# Reshaping a minibinder for a Pseudomonas DUF3077 protein

The target is a DUF3077 domain-containing protein from Pseudomonas, or possibly one domain of it: MIDITETNVLPFGHFGSDKQPIFSVNSGVALEDALTQLSHLLTCAHASASEMGDTRVVDPGLLGATVHCIEGAKALVDALLIRG

The starting minibinder has 72 residues: MDDEEKKELMQLIIELMHNLEDIVNASDEEYEEAEDEDDEFDDFDDLEDPFPSVTIKKIISLLVKFVKMLLS

Predicted complex (target, then binder):
């Protein structure tokens, strides 16, 4: 039985020179707050992906923003699943 | 919504997030410089958009809908 109420700490973002994570999801973020941020990040990813589809141009900045927003969204979901 | 319905909805969100991550990472890798010399995949892959924006937008729309159901 999964009882999800808040996040646990979850490092993400392997942009460092030694492949260390650069970002982390904070522990103790309430489920409602984490889901709200998840929705915001997904909305950002939708907008950037839509722009690339509309222009038929894969701009490196838009691609990076889309990837980053989805990474953050995935990290939020995973942080909710970790047992603290 | 009852606790069992909330749990089921969260599991759907988790699964869709995994699928979305896989699609985006595959697209990002495709636009890097490293490629195979063989072009056997050109015949039908050239018809796709340069970025799978339609698929990504569809998955995101489902995710946002499910997240809003949990928040309501």
């Amino acid at each position: 039985m999964i009882d999800i109420t808040e996040t646990n700490v979850l490092p993400f973002g392997h942009f460092g020179s030694d492949k260390q994570p650069i970002f982390s999801v904070n522990s103790g973020v309430a489920l409602e707050d984490a889901l709200t941020q998840l929705s915001h990040l997904l909305t950002c990813a939708h907008a950037s992906a839509s722009e690339m589809g509309d222009t038929r141009v894969v701009d490196p900045g838009l691609l990076g923003a889309t990837v980053h927003c989805i990474e953050g969204a995935k990290a939020l979901v995973d942080a909710l699943l970790i047992r603290g | 919504m009852d606790d069992e319905e909330k749990k089921e909805l969260m599991q759907l969100i988790i699964e869709l997030m995994h699928n979305l991550e896989d699609i985006v990472n595959a697209s990002d890798e495709e636009y890097e410089e490293a490629e195979d010399e063989d072009d056997e995949f050109d015949d039908f892959d050239d018809l796709e958009d340069p970025f799978p924006s339609v698929t990504i937008k569809k998955i995101i729309s489902l995710l946002v809908k499910f997240v809003k159901m949990l928040l309501s």

The site is largely helical. Target L35, L38, L42, I70 and L81 offer hydrophobic surface, with polar H46 and charged K74 among them. The binder lays its first helix along target V67 to L81 and its second along target E32 to S50, while the connecting loop supplies F51.

All structures and binding changes here are computed predictions, unconfirmed by measurement. Each mutant is made from, and compared with, the best design so far, called the reference.

## L to R at position 71

Can the end of the second helix take a positive charge? Predicted binding is reduced. Binder L71 rests against target E32 and L35, whereas the mutant cannot be placed reliably. Arginine could in principle pair with the glutamate, but leucine's nonpolar packing may matter more.

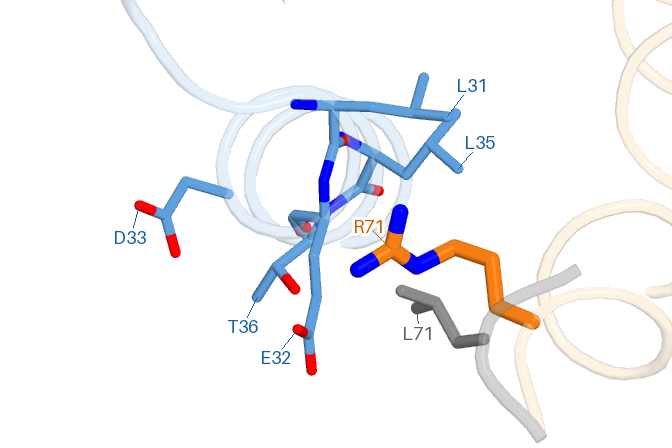
L to R at position 71, overlaid on the reference pose near target E32 and L35, with the old side chain gray, the new one orange and target residues blue. These views use one predicted model apiece and draw its polar contacts as dashes; the discussion ignores those that don't recur across predictions.

## I to L at position 56

Does moving a side chain's branch point matter? Here it reduces predicted binding. Binder I56, in the second helix, only grazes target A49, and the mutant has no dependable pose. So light a contact does not explain the loss.

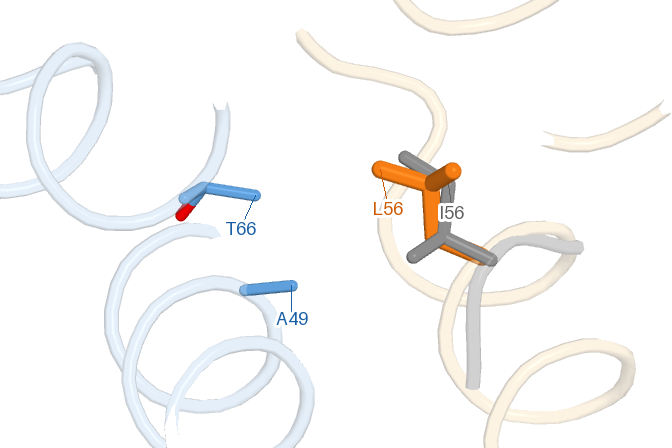
I to L at position 56, with target A49 and T66.

## F to W at position 51

What does a larger ring do in the loop? Predicted binding is reduced. Binder F51 nestles against target A49, M52 and L63. Tryptophan may be too bulky for that patch, though its placement is uncertain.

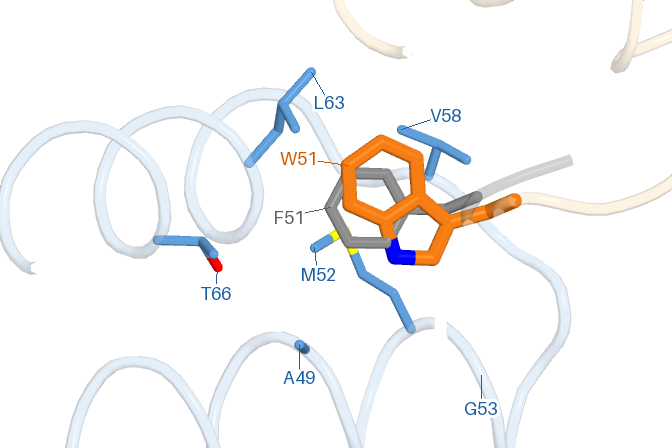
F to W at position 51, with target A49, M52 and L63.

## L to E at position 20, Y to F at 31, I to M at 60, L to I at 71

How does one new charge fare alongside three conservative replacements? Predicted binding is greatly reduced, with no clear pose. In the reference, binder L20 meets target I70, Y31 meets V58, I60 meets L42, A45 and H46, and L71 meets E32 and L35. Burying glutamate against isoleucine could be costly, but that replacement is not tested alone.

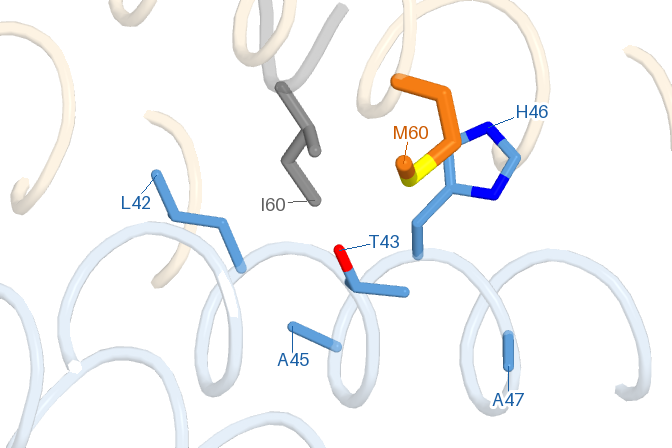
I to M at position 60, overlaid on the reference pose near target L42, A45 and H46.

## M to W at position 17, Y to V at 31, I to D at 60, L to H at 71

What if first-helix contacts change size while second-helix contacts turn polar? The mutant has reduced predicted binding and no reliable placement. Tryptophan may crowd target A73 and K74, where binder M17 sits, and valine may fall short of target V58. Aspartate and histidine could also be poor partners for target L42 and L35.

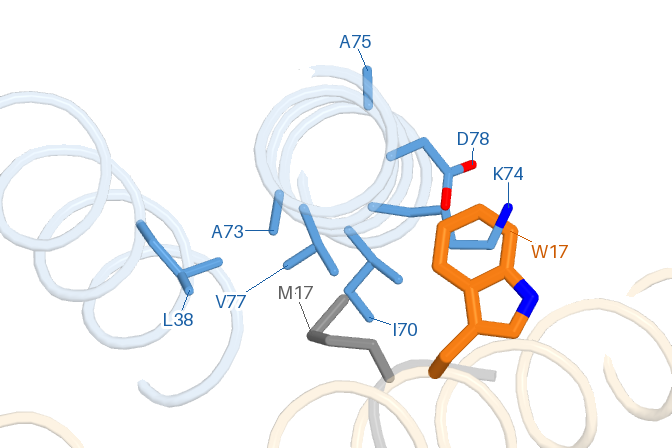
M to W at position 17, overlaid on the reference pose near target A73 and K74.

## E to D at position 21, F to L at 51, K to D at 57, V to M at 64

What comes of reversing one charge and resizing three other side chains? Predicted binding is reduced, and the new contacts are unresolved. Binder E21 forms a salt bridge with target K74 that a shorter aspartate might miss. The set also alters the loop's F51, binder K57 against target H46 and S50, and binder V64 against target L42, so the cause stays open.

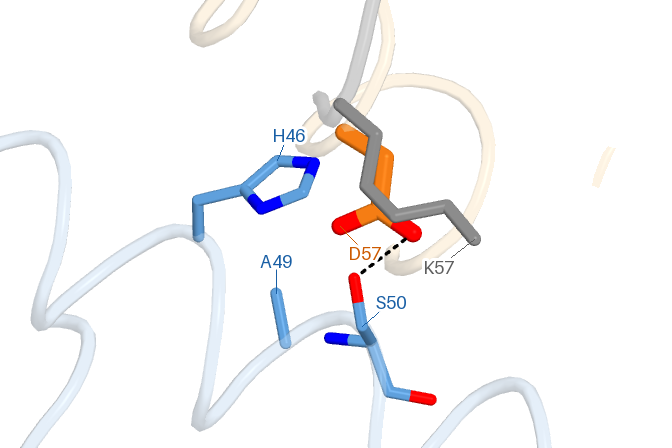
K to D at position 57, with target H46, A49 and S50.

## K to E at position 7, L to M at 20, E to L at 21, I to A at 56

Can leucine stand in for a salt bridge in this company? The combination reduces predicted binding and leaves the pose uncertain. Leucine cannot pair with the charge of target K74, and methionine may fit differently against target I70. Binder K7 only brushes target M1 and I2, as binder I56 does target A49, yet either replacement could contribute.

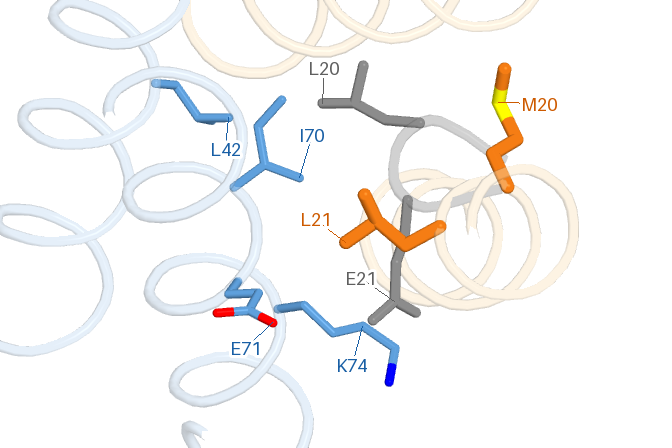
E to L at position 21 and L to M at 20, overlaid on the reference pose near target I70 and K74.

## K to V at position 7, M to Y at 17, E to Q at 21, V to Y at 67

What happens with two more tyrosines and two fewer charges? Predicted binding is reduced. Binder M17 lies against target A73 and K74, and binder V67 against target L35 and L38. Rings may overfill these spaces, but without a trustworthy pose, crowding cannot be separated from the charge changes.

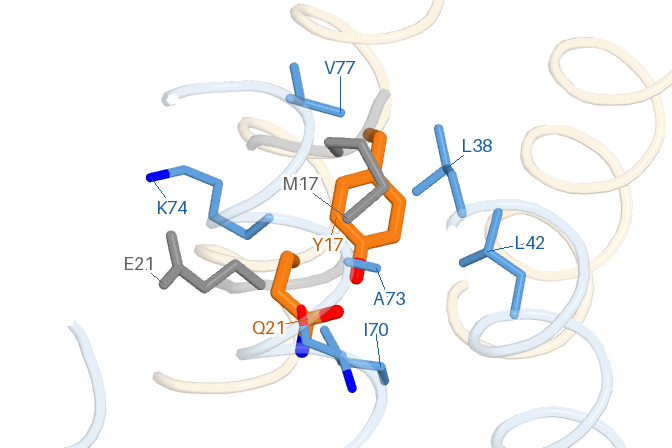
M to Y at position 17 and E to Q at 21, overlaid on the reference pose near target A73 and K74.

## I to Y at position 13

Can a bigger side chain build on a light contact? Predicted binding is sharply reduced. Binder I13, in the first helix, just reaches target L38 and V77, and the mutant finds no convincing pose. A light contact apparently need not mean room for a ring. The starting design is still the reference.

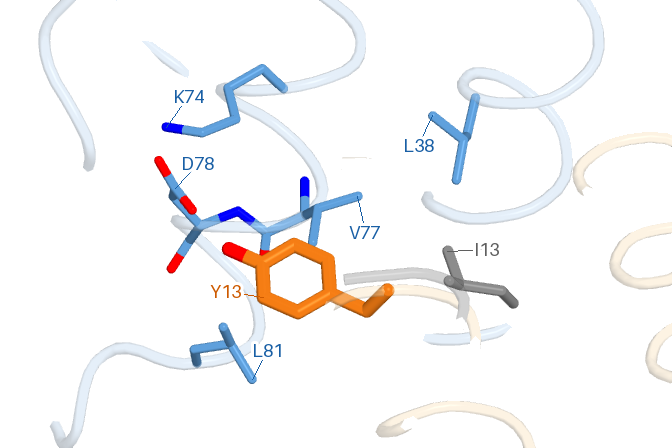
I to Y at position 13, overlaid on the reference pose near target L38 and V77.

## M to L at position 10, I to T at 60, K to E at 68

How do a hydrophobic swap, a small polar residue and a charge reversal combine? Predicted binding is greatly improved, and this mutant becomes the reference. Binder position 10 moves from target L80 to I4. Threonine keeps isoleucine's contact with target H46 but gives up L42 and A45, and binder E68 grazes target S39, where lysine had no steady partner.

Elsewhere, binder I56 settles against target A49 and binder V67 gains target S39, while binder D28 and F51 lose target V67 and A49, respectively. Threonine may suit the polar histidine, but the credit belongs to the set.

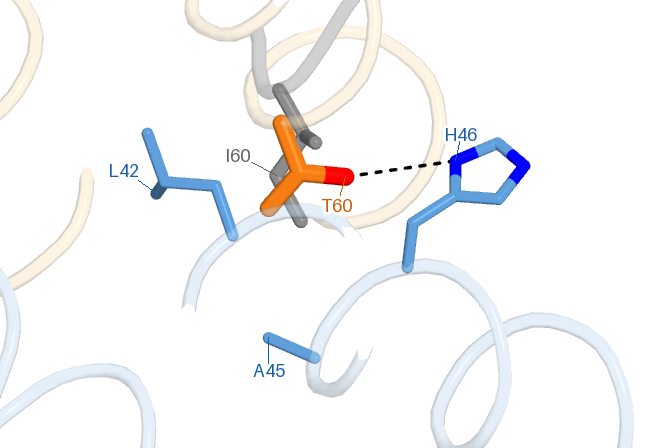
I to T at position 60, with target L42, A45 and H46.

## K to R at position 7, F to K at 51, T to I at 60

What if isoleucine returns, joined by arginine and a loop lysine? Predicted binding is greatly reduced, with no settled pose. Binder F51 touches target M52, V58 and L63, a nonpolar patch that probably disfavors lysine. Losing threonine beside target H46 may also hurt, as might changing binder K7 near the target's N terminus.

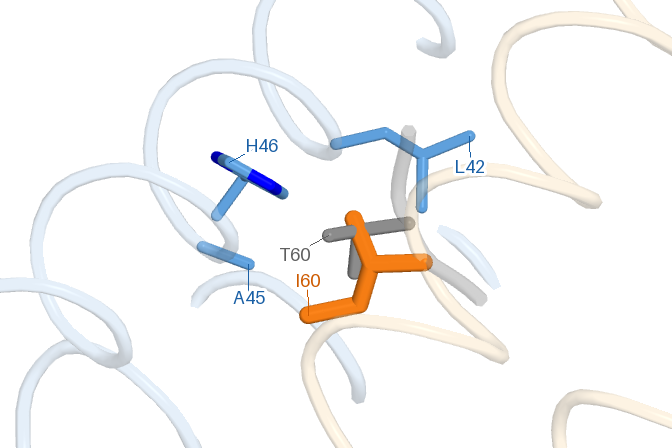
T to I at position 60, with target L42, A45 and H46.

## I to S at position 14

Can a small hydroxyl replace a hydrophobic contact in the first helix? Predicted binding is improved, and serine is carried forward. Isoleucine leans on target V77 and L81, whereas serine hydrogen-bonds to target D78. Binder K7 and Q11 also gain packing against target I4 and L81, perhaps because the smaller residue lets the helix settle. This comes despite binder E21 losing its salt bridge and binder D3 approaching the target's own D3.

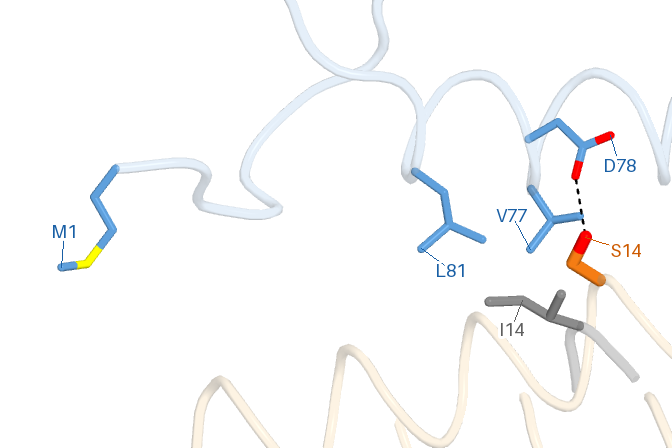
I to S at position 14, with target V77, D78 and L81.

## D to F at position 46

Does another aromatic residue in the loop make a difference? Predicted binding is essentially unchanged, so the reference stays. Neither side chain holds a steady target contact, and a new contact between binder K7 and target I2 brings no evident benefit.

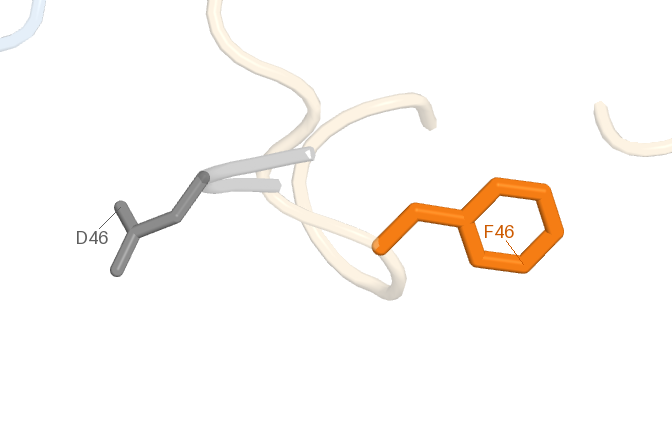
D to F at position 46, with the reference overlaid on the new pose and no target residue close enough to draw.

## L to I at position 20, S to D at 53, K to H at 57, V to F at 64

How does reworking mainly the second helix turn out? Predicted binding is greatly reduced, and the mutant's placement is unclear. In the reference, binder L20 meets target I70, S53 skims A49 and G53, K57 meets H46 and S50, and V64 meets L42. Phenylalanine may crowd the leucine, or aspartate may lose water without gaining a partner; neither effect is isolated.

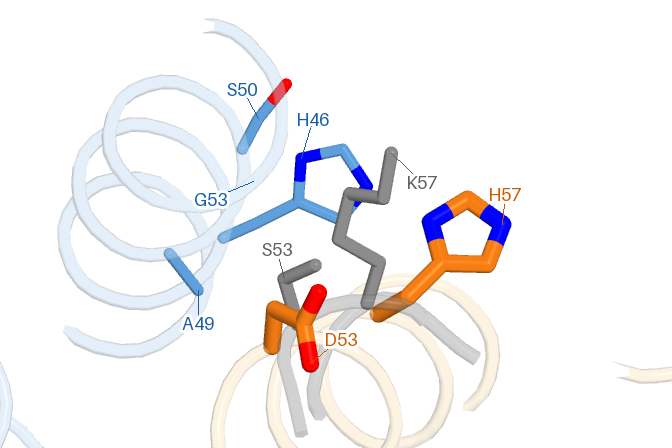
K to H at position 57 and S to D at 53, overlaid on the reference pose near target H46, A49, S50 and G53.

## D to T at position 45

What does neutralizing this loop residue do? It leaves predicted binding about unchanged, and the replacement is not kept. Binder D45 forms a salt bridge with target R56, while threonine has no lasting contact. That pair seems to add little, perhaps because water competes for both charges.

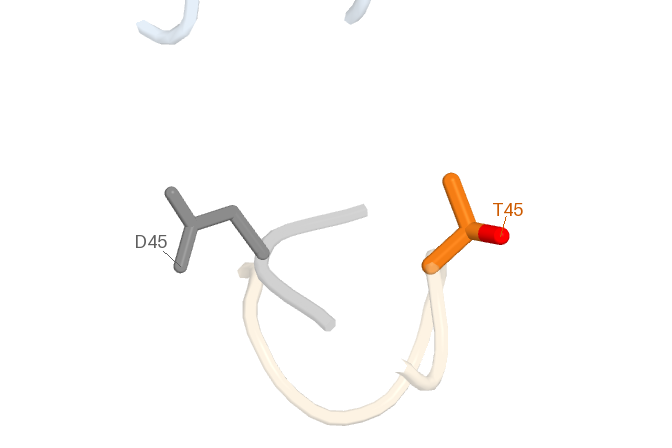
D to T at position 45, with the reference overlaid on the new pose and no target residue close enough to draw.

## V to Q at position 67

Would a polar amide suit this part of the second helix? Predicted binding is reduced. Valine sits against target L35, L38 and S39. With glutamine the binder adopts a different pose, in which the new residue touches target L42 and hydrogen-bonds to T43. That bond apparently does not repay the lost fit.

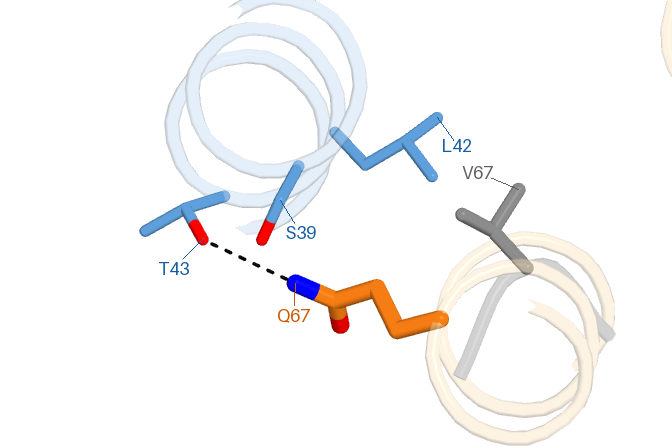
V to Q at position 67, with the reference overlaid on the new pose near target S39, L42 and T43.

## D to P at position 3, M to I at 17, E to Q at 21, I to L at 56

What follows from removing two acids and exchanging two hydrophobic residues? Predicted binding is improved, making this the reference. Binder D3 and E21 lie near like charges, target D3 and E71, so neutral residues plausibly ease repulsion. Proline now rests on target D3, and glutamine on target I70 and K74. Binder K6 gains a salt bridge to target D3, a hydrogen bond to the I4 backbone and packing against L31.

Binder I17 keeps methionine's contacts with target L42, A73 and K74 but loses I70, as does binder V24. Binder L56 stays on target A49. That replacement reduced predicted binding alone in the starting design, so it is not necessarily a help here.

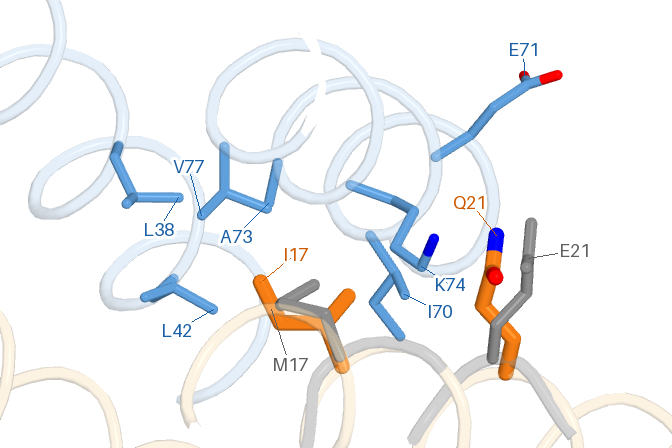
M to I at position 17 and E to Q at 21, with target I70, E71, A73 and K74.

## T to I at position 60, V to I at 67, L to R at 71

Can the second helix carry three larger side chains? Predicted binding is greatly reduced, with no credible pose. Binder T60 faces target H46, while binder V67 and L71 share target L35. Arginine has already fared poorly alone, and the isoleucines may add crowding.

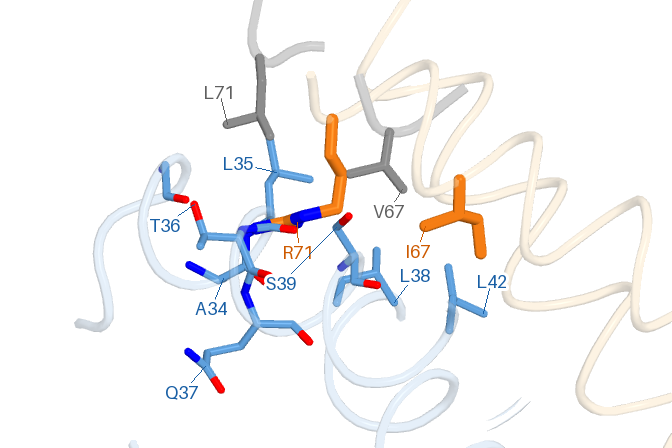
V to I at position 67 and L to R at 71, overlaid on the reference pose near target E32, L35, L38 and S39.

## The design and its interface

The best design overall carries P3, L10, S14, I17, Q21, L56, T60 and E68, and its predicted binding is greatly improved over the start: MDPEEKKELLQLISELIHNLQDIVNASDEEYEEAEDEDDEFDDFDDLEDPFPSVTLKKITSLLVKFVEMLLS

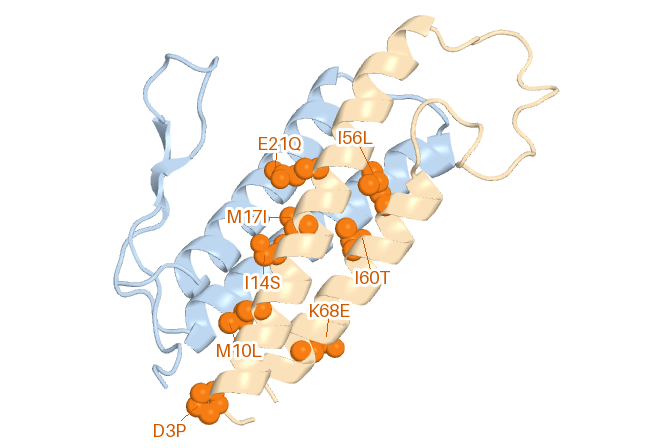
The whole complex, with the target pale blue, the binder pale orange and side chains that differ from the start as orange spheres.

The predictions favor an aliphatic face on both binder helices. In the first, L10, I13, I17 and L20 cover target I4, V77, A73 and I70. In the second, L63, V67, L70 and L71 cover target L35, L38 and L42. Between them, binder F51 suits the patch around target M52 and L63, while loop positions 45 and 46 seem to matter little.

Polar residues are favored where they meet suitable partners, most clearly binder S14 beside target D78. Binder T60 at target H46, and neutral residues at positions 3 and 21 near target acids, are supported only as parts of combinations.

The predictions argue against tyrosine at binder position 13, tryptophan at 51, glutamine at 67 and arginine at 71. On this target they favor keeping the hydrophobic face close to its existing size and matching small or neutral side chains to the polar residues around it.